# Minibinder variants against a putative antitoxin

The target is a putative toxin-antitoxin system antitoxin component (TIGR02293 family) from Alphaproteobacteria.

Target sequence: MTYAAIYHAPVTARIGRIREGVAATEAKDWLDLPDLGRNATLKALDLAVATFNRKVKERANLSPAESERVLGLARLVGQVEAMVRDAGGPADFDARAWLSRWLQEPLPALGHARPLDFLNTMEGQRLVSDTLAKAVSGAYA

Starting binder sequence: GRRALEREFNEWLNLIVYLLRERGMPKQAEDLAKRQTERMKKMTNEELAEFIGKMHFLKEILAIEEDFQERARRGQ

Structure prediction before any mutation:
């Protein structure tokens, strides 16, 4: 399932995937962000690295709580892809790489905390999504 | 009016083209300029005003990316 599919999916479809649990092997592919890397990403999502790696090896599903946070990060990548595409931007823009670097930037809007520091809760992920949408608008310039 | 919207569209388009060229993406800049100009010609004023807002988002994303690359070149 692509980042675009996750971002554009109806909320009920995402809830269904959360309830079933995301396959750990699919989550692995989404979480390997350039520059930041998978292990740092797992820590940011409050997922235990050893537990995640075991579930990948066993081809197990993530719990609903784990799946919710993983899908939420994948949705943020999809948000960047959609924002670029909706504006007619280049099809080969690397949204994963852009988000990986942006997540690490201390932002004045977040009291100089990094967006990365908020990914471990769903309220935090909502704040990051809203900050992303506002940081690239004229409302906070 | 339509003229004011077209001026604003062209200002944003020129900035986006510039930023793409600075990223070493001149073909993508040229393709984008052609596509967006043709799309603009087919839009109502209301559609164009909304689209200009989306171009602003793209410009900000590219400007942030350029800032990242500039700092990396300086070793910061």
């Amino acid at each position: 399932m692509t980042y675009a599919a996750i971002y554009h999916a109806p909320v009920t479809a995402r809830i269904g995937r959360i309830r079933e649990g995301v396959a750990a092997t699919e989550a692995k592919d989404w979480l390997d962000l350039p520059d930041l890397g998978r292990n740092a990403t797992l820590k940011a999502l409050d997922l235990a690295v050893a537990t995640f790696n075991r579930k990948v090896k066993e081809r197990a599903n993530l719990s609903p709580a784990e799946s919710e946070r993983v899908l939420g990060l994948a949705r943020l990548v999809g948000q960047v892809e959609a924002m670029v595409r909706d504006a007619g931007g280049p099809a080969d823009f690397d949204a994963r790489a852009w988000l990986s670097r942006w997540l690490q930037e201390p932002l004045p809007a977040l009291g100089h905390a990094r967006p990365l520091d908020f990914l471990n809760t769903m309220e935090g992920q909502r704040l990051v999504s809203d900050t992303l949408a506002k940081a690239v608008s004229g409302a906070y310039a | 009016g339509r003229r004011a919207l077209e001026r604003e569209f062209n200002e944003w388009l020129n900035l986006i083209v510039y930023l793409l060229r600075e990223r070493g993406m001149p073909k993508q800049a040229e393709d984008l300029a052609k596509r967006q100009t043709e799309r603009m010609k087919k839009m109502t004023n209301e559609e164009l005003a909304e689209f200009i807002g989306k171009m602003h988002f793209l410009k900000e994303i590219l400007a942030i990316e350029e800032d990242f690359q500039e700092r990396a070149r300086r070793g910061q």

All structures and binding outcomes described here are computed rather than measured.

1. I61K, in helix 3 of the starting binder, is predicted to weaken binding greatly. Ile61 sits against the target's Val84, Phe93 and Trp98, and its backbone hydrogen-bonds to Trp98. The lysine variant cannot be placed reliably on the target, probably because this hydrophobic pocket offers nothing to offset a buried charge. The starting design remains the template, the best design so far, on which the next variant is built.

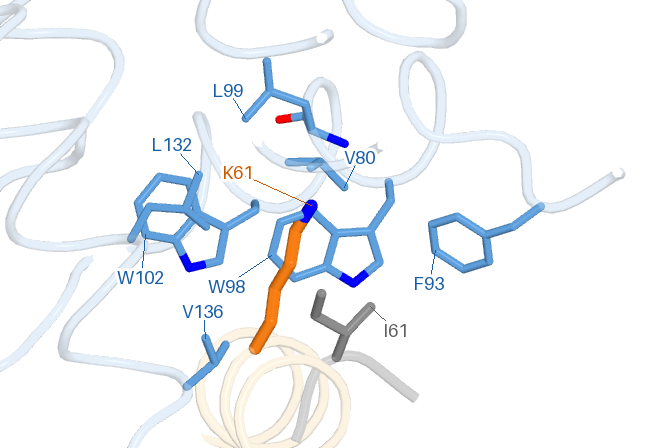
I61K laid onto the starting design's pose, with the old side chain gray, the new one orange and target residues, including Phe93, Trp98 and Val136, blue. Dashes in these pictures mark polar contacts in a single prediction; some don't hold up in repeat predictions, and the text doesn't count them.

2. L32Y, in helix 2, is a large gain for modelled binding. Leu32 only grazes the target's Gly88 and Gly89, whereas Tyr32 lies against both and hydrogen-bonds to the backbone of target Ala87. Glycines leave the main chain exposed, which likely suits a flat ring with a polar tip. The binder's Arg35 and Gln36 lose their hydrogen bonds to this stretch. The variant becomes the template.

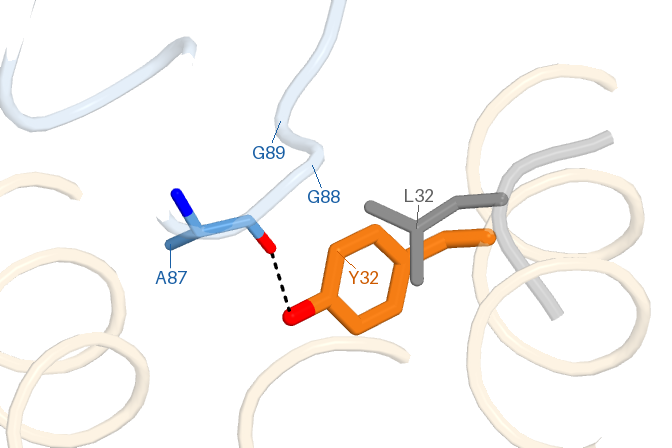
L32Y beside target Ala87, Gly88 and Gly89.

3. Introduced into the template, L58V produces a large loss in predicted binding. Leu58, in helix 3, rests on the target's Val84 and Ala87. With valine, no dependable bound arrangement emerges. Valine is shorter and less favorable in a helix, and either property could be responsible. Leu58 stays.

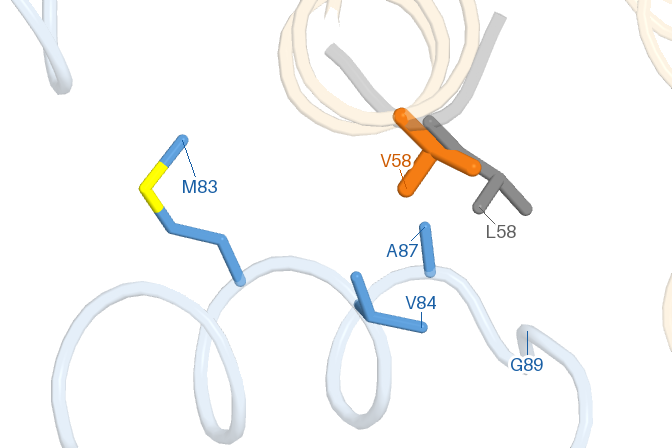
L58V with target Met83, Val84, Ala87 and Gly89.

4. L58W is predicted to weaken binding. Tryptophan keeps the contacts with target Val84 and Ala87 and reaches Gly89, Pro90 and Phe93. However, the binder's Leu20 and Met25 come away from target Pro90, and its Leu62 from target Phe93. The large ring seems to make room by displacing its neighbors, so the template keeps leucine.

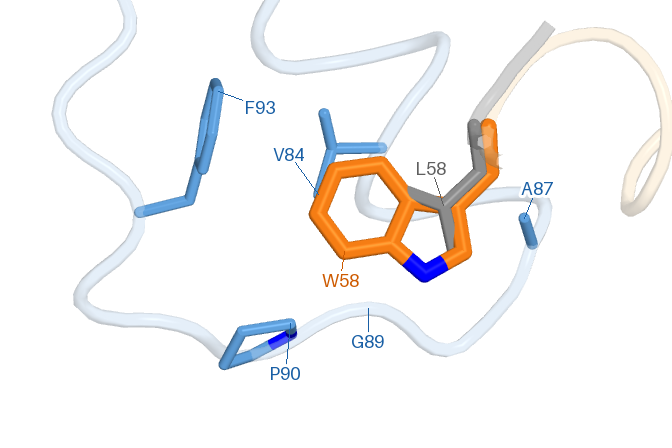
L58W with target Val84, Ala87, Pro90 and Phe93.

5. E60G, in helix 3, is a gain for computed binding. Glu60 leans on target Val136, which glycine hardly reaches. The binder's Ile64 now meets target Ala135 and Val136, and its Arg35 regains a hydrogen bond to the backbone of target Gly88. Removing a charged side chain from beside a nonpolar patch may let the helix settle more comfortably. E60G is carried forward.

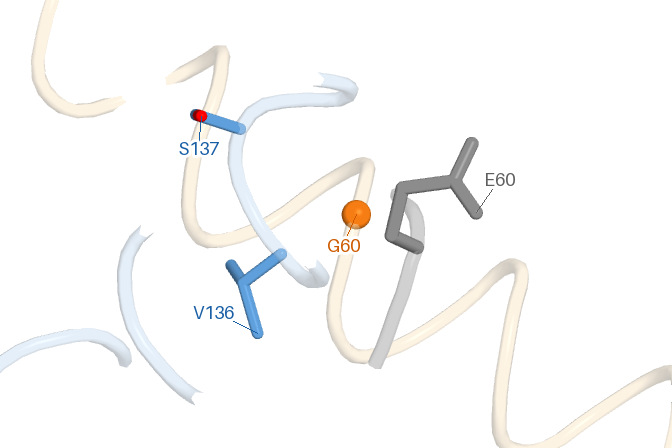
E60G near target Val136 and Ser137.

6. In the new template, L20Y produces a large loss in expected binding. Both side chains at this helix 1 position touch target Pro90, but with tyrosine the binder's Gln28 loses its contact with Pro90 and its hydrogen bond to target Asp92. The bulkier ring may crowd this loop, with the lost contacts a symptom rather than the cause. Leu20 is retained.

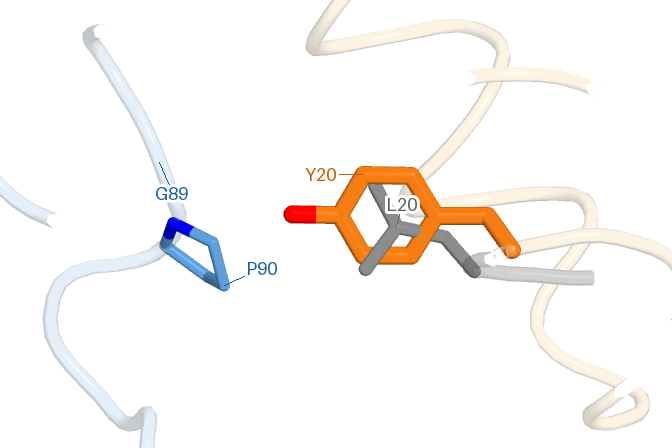
L20Y beside target Gly89 and Pro90.

7. I61Q is predicted to weaken binding sharply. In the template, Ile61 nestles among the target's Met83, Val84, Phe93, Trp98 and Val136, while the glutamine variant has no trustworthy placement. Taken with I61K, this suggests that the pocket disfavors polar side chains even when they are uncharged. The substitution is dropped.

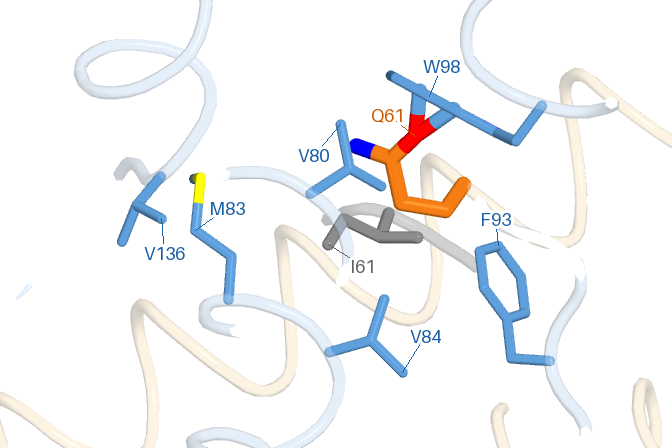
I61Q with target Met83, Val84, Phe93, Trp98 and Val136.

8. F57A, in helix 3, makes little difference to modelled binding. Phe57 covers the target's Met83, Val136 and Ser137, while alanine only brushes Val136. Binder Arg35 also loses its hydrogen bond, and binder Ile64 its contact with Val136. The contacts do not explain why these losses cost so little. The template keeps Phe57.

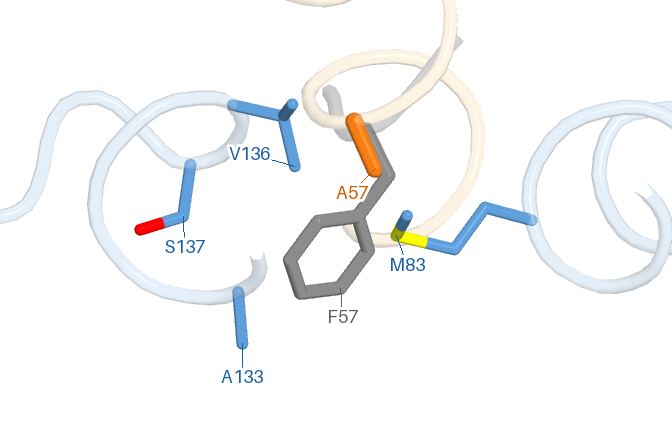
F57A with target Met83, Val136 and Ser137.

9. Introduced into helix 2, Q28D produces essentially no change in predicted binding. Gln28 touches target Pro90 and hydrogen-bonds to target Asp92. Aspartate gives up both interactions and puts a negative charge near that of Asp92. Water may soften the repulsion and compete for the original hydrogen bond. Gln28 stays.

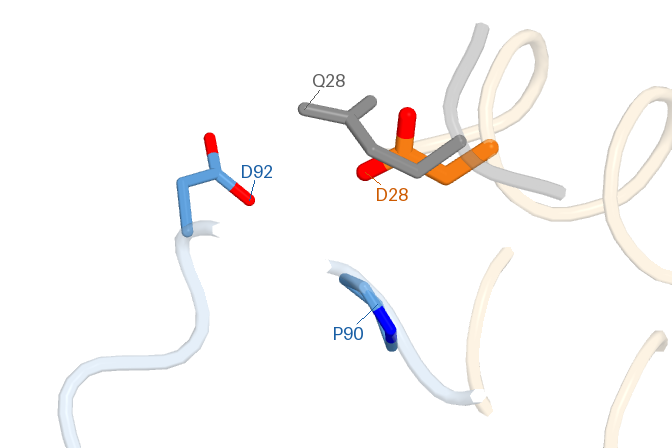
Q28D near target Pro90 and Asp92.

10. Q36L, also in helix 2, is predicted to leave binding about the same. In the current template Gln36 hydrogen-bonds to the backbone of target Gly88. A leucine side chain cannot do so, and only skims target Ala87 and Gly88. That bond appears dispensable, and the template is unchanged.

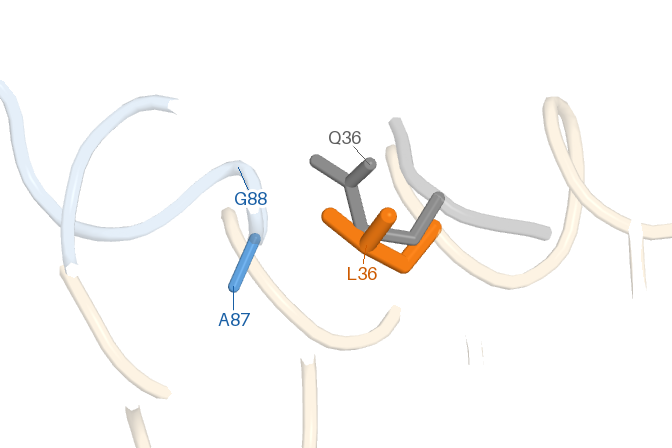
Q36L beside target Ala87 and Gly88.

11. K54I, in helix 3, is a loss for computed binding. Both residues contact the target's Asp86 and Ala87. Binder Arg35 loses its hydrogen bond, but that also happens in variant 8 without a penalty. More plausibly, a flexible, positive side chain suits the acidic Asp86 better than a branched hydrocarbon does, although no salt bridge is seen. Lys54 is kept.

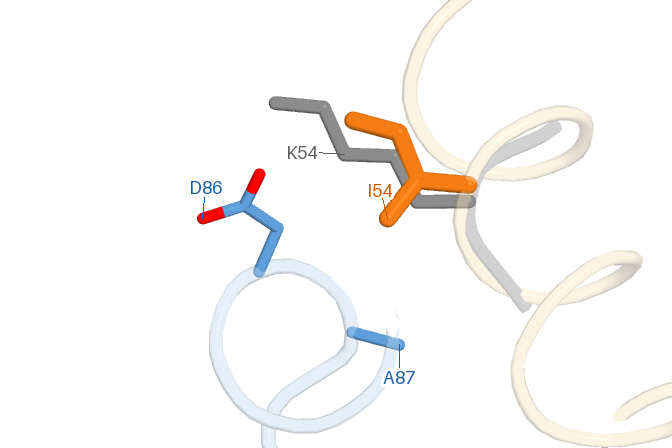
K54I beside target Asp86 and Ala87.

12. In the template, Y32I produces a large loss in predicted binding. Isoleucine touches target Gly89 and Pro90 but gives up the tyrosine's contact with Gly88 and its hydrogen bond to the Ala87 backbone. Binder Gln36 picks up a bond to that backbone without making good the loss. With both leucine and isoleucine ranking far below tyrosine, the ring, its hydroxyl or both seem to matter. Tyr32 stays.

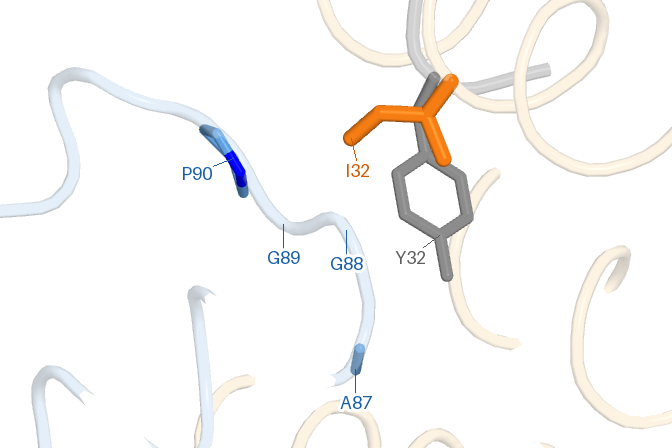
Y32I with target Ala87, Gly88, Gly89 and Pro90.

13. L20M is predicted to leave binding roughly unchanged. Methionine takes over the contact with target Pro90, while the binder's Gln28 and Arg35 lose their target contacts. Gln28 suffers the same losses in variant 6, so the penalty there more likely reflects the rigid bulk of tyrosine. The template keeps Leu20.

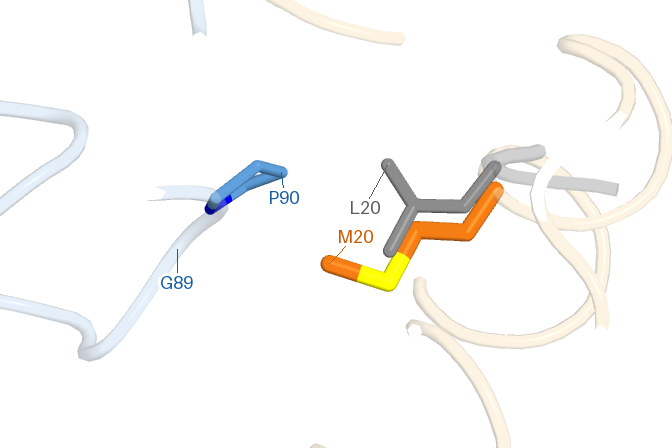
L20M beside target Gly89 and Pro90.

14. R23I, in helix 1, is a gain for modelled binding. Arg23 has no consistent target contact in the template, and isoleucine makes only a glancing one with target Phe93. The binder's Met25 and Gln28 gain packing against target Asp92, while its Arg35 loses the bond to target Gly88 and its Ile64 leaves target Ala135 and Val136. A nonpolar residue near Phe93 may help the binder seat on this loop, though the mixed changes leave the cause uncertain. This variant becomes the template.

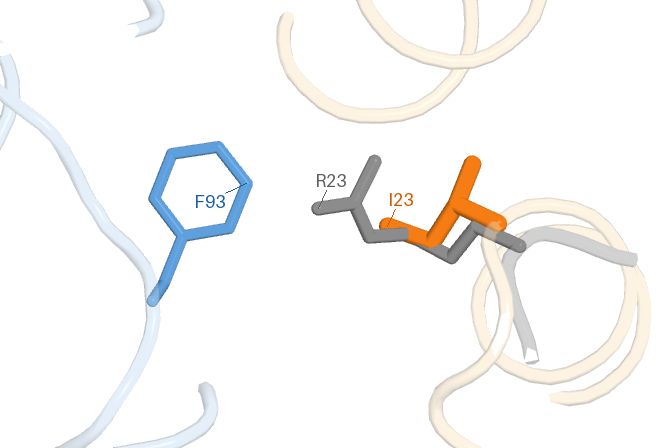
R23I near target Phe93.

15. Introduced into that template, F57K produces no appreciable change in expected binding. Lysine keeps the contacts with target Met83 and Val136, presumably through its hydrocarbon stem, and loses the one with Ser137. Together with F57A, this points to a tolerant position. Phe57 is retained.

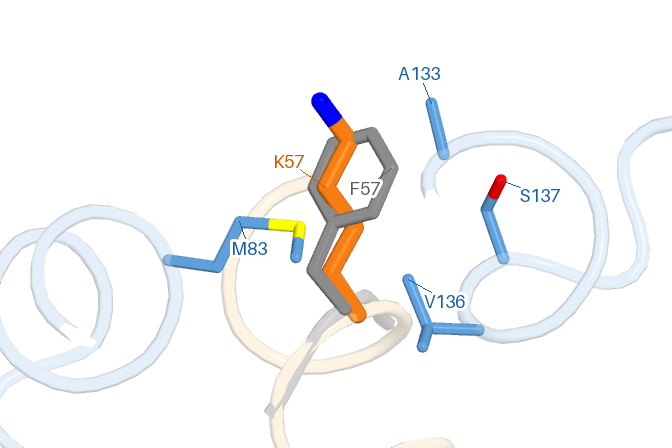
F57K with target Met83, Val136 and Ser137.

16. W12V, in helix 1, is predicted to leave binding much as it is. Neither tryptophan nor valine makes lasting contact with the target, which probably explains why so large a change in size has little effect. The substitution is not carried forward.

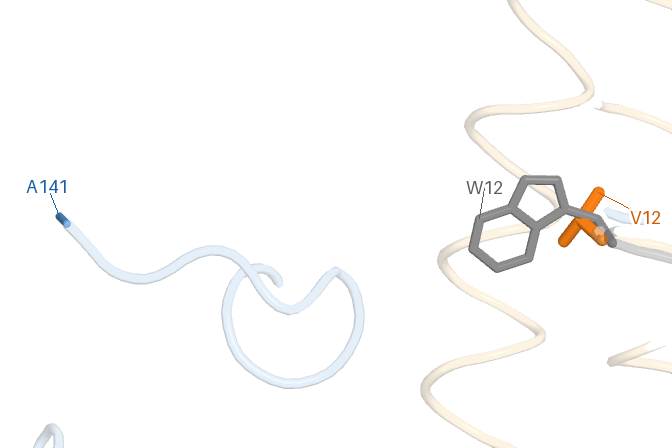
W12V with target Ala141.

The best design overall is variant 14, which carries R23I, L32Y and E60G. Its predicted binding is far better than that of the start, and its interface is modelled with confidence.

Final binder sequence: GRRALEREFNEWLNLIVYLLREIGMPKQAEDYAKRQTERMKKMTNEELAEFIGKMHFLKGILAIEEDFQERARRGQ

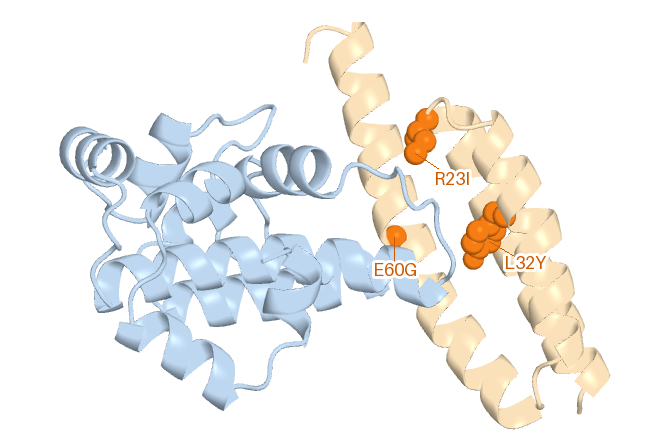
The final complex, with the target pale blue, the binder pale orange and the R23I, L32Y and E60G positions marked by orange spheres.

The predictions favor a binder that fits the target's hydrophobic patch around Val84, Phe93 and Trp98 and covers the adjoining stretch from Ala87 to Pro90. On the binder, that means isoleucine at 61, leucine at 58, tyrosine at 32 against the exposed backbone, and leucine or methionine at 20. Lysine is preferred to isoleucine at 54, glycine to glutamate at 60, and isoleucine to arginine at 23. Binder positions 12, 28, 36 and 57 tolerate the substitutions tried.

In the final model, binder Phe68 also lies against target Arg101, Trp102 and Glu105, and binder Glu65 and Arg71 form salt bridges with target Arg101 and Glu105 respectively, though no variant tests these positions. The predictions argue against a polar or charged residue at binder position 61, a side chain as short as valine or as large as tryptophan at 58, a bulky ring at 20, and an aliphatic replacement for Tyr32.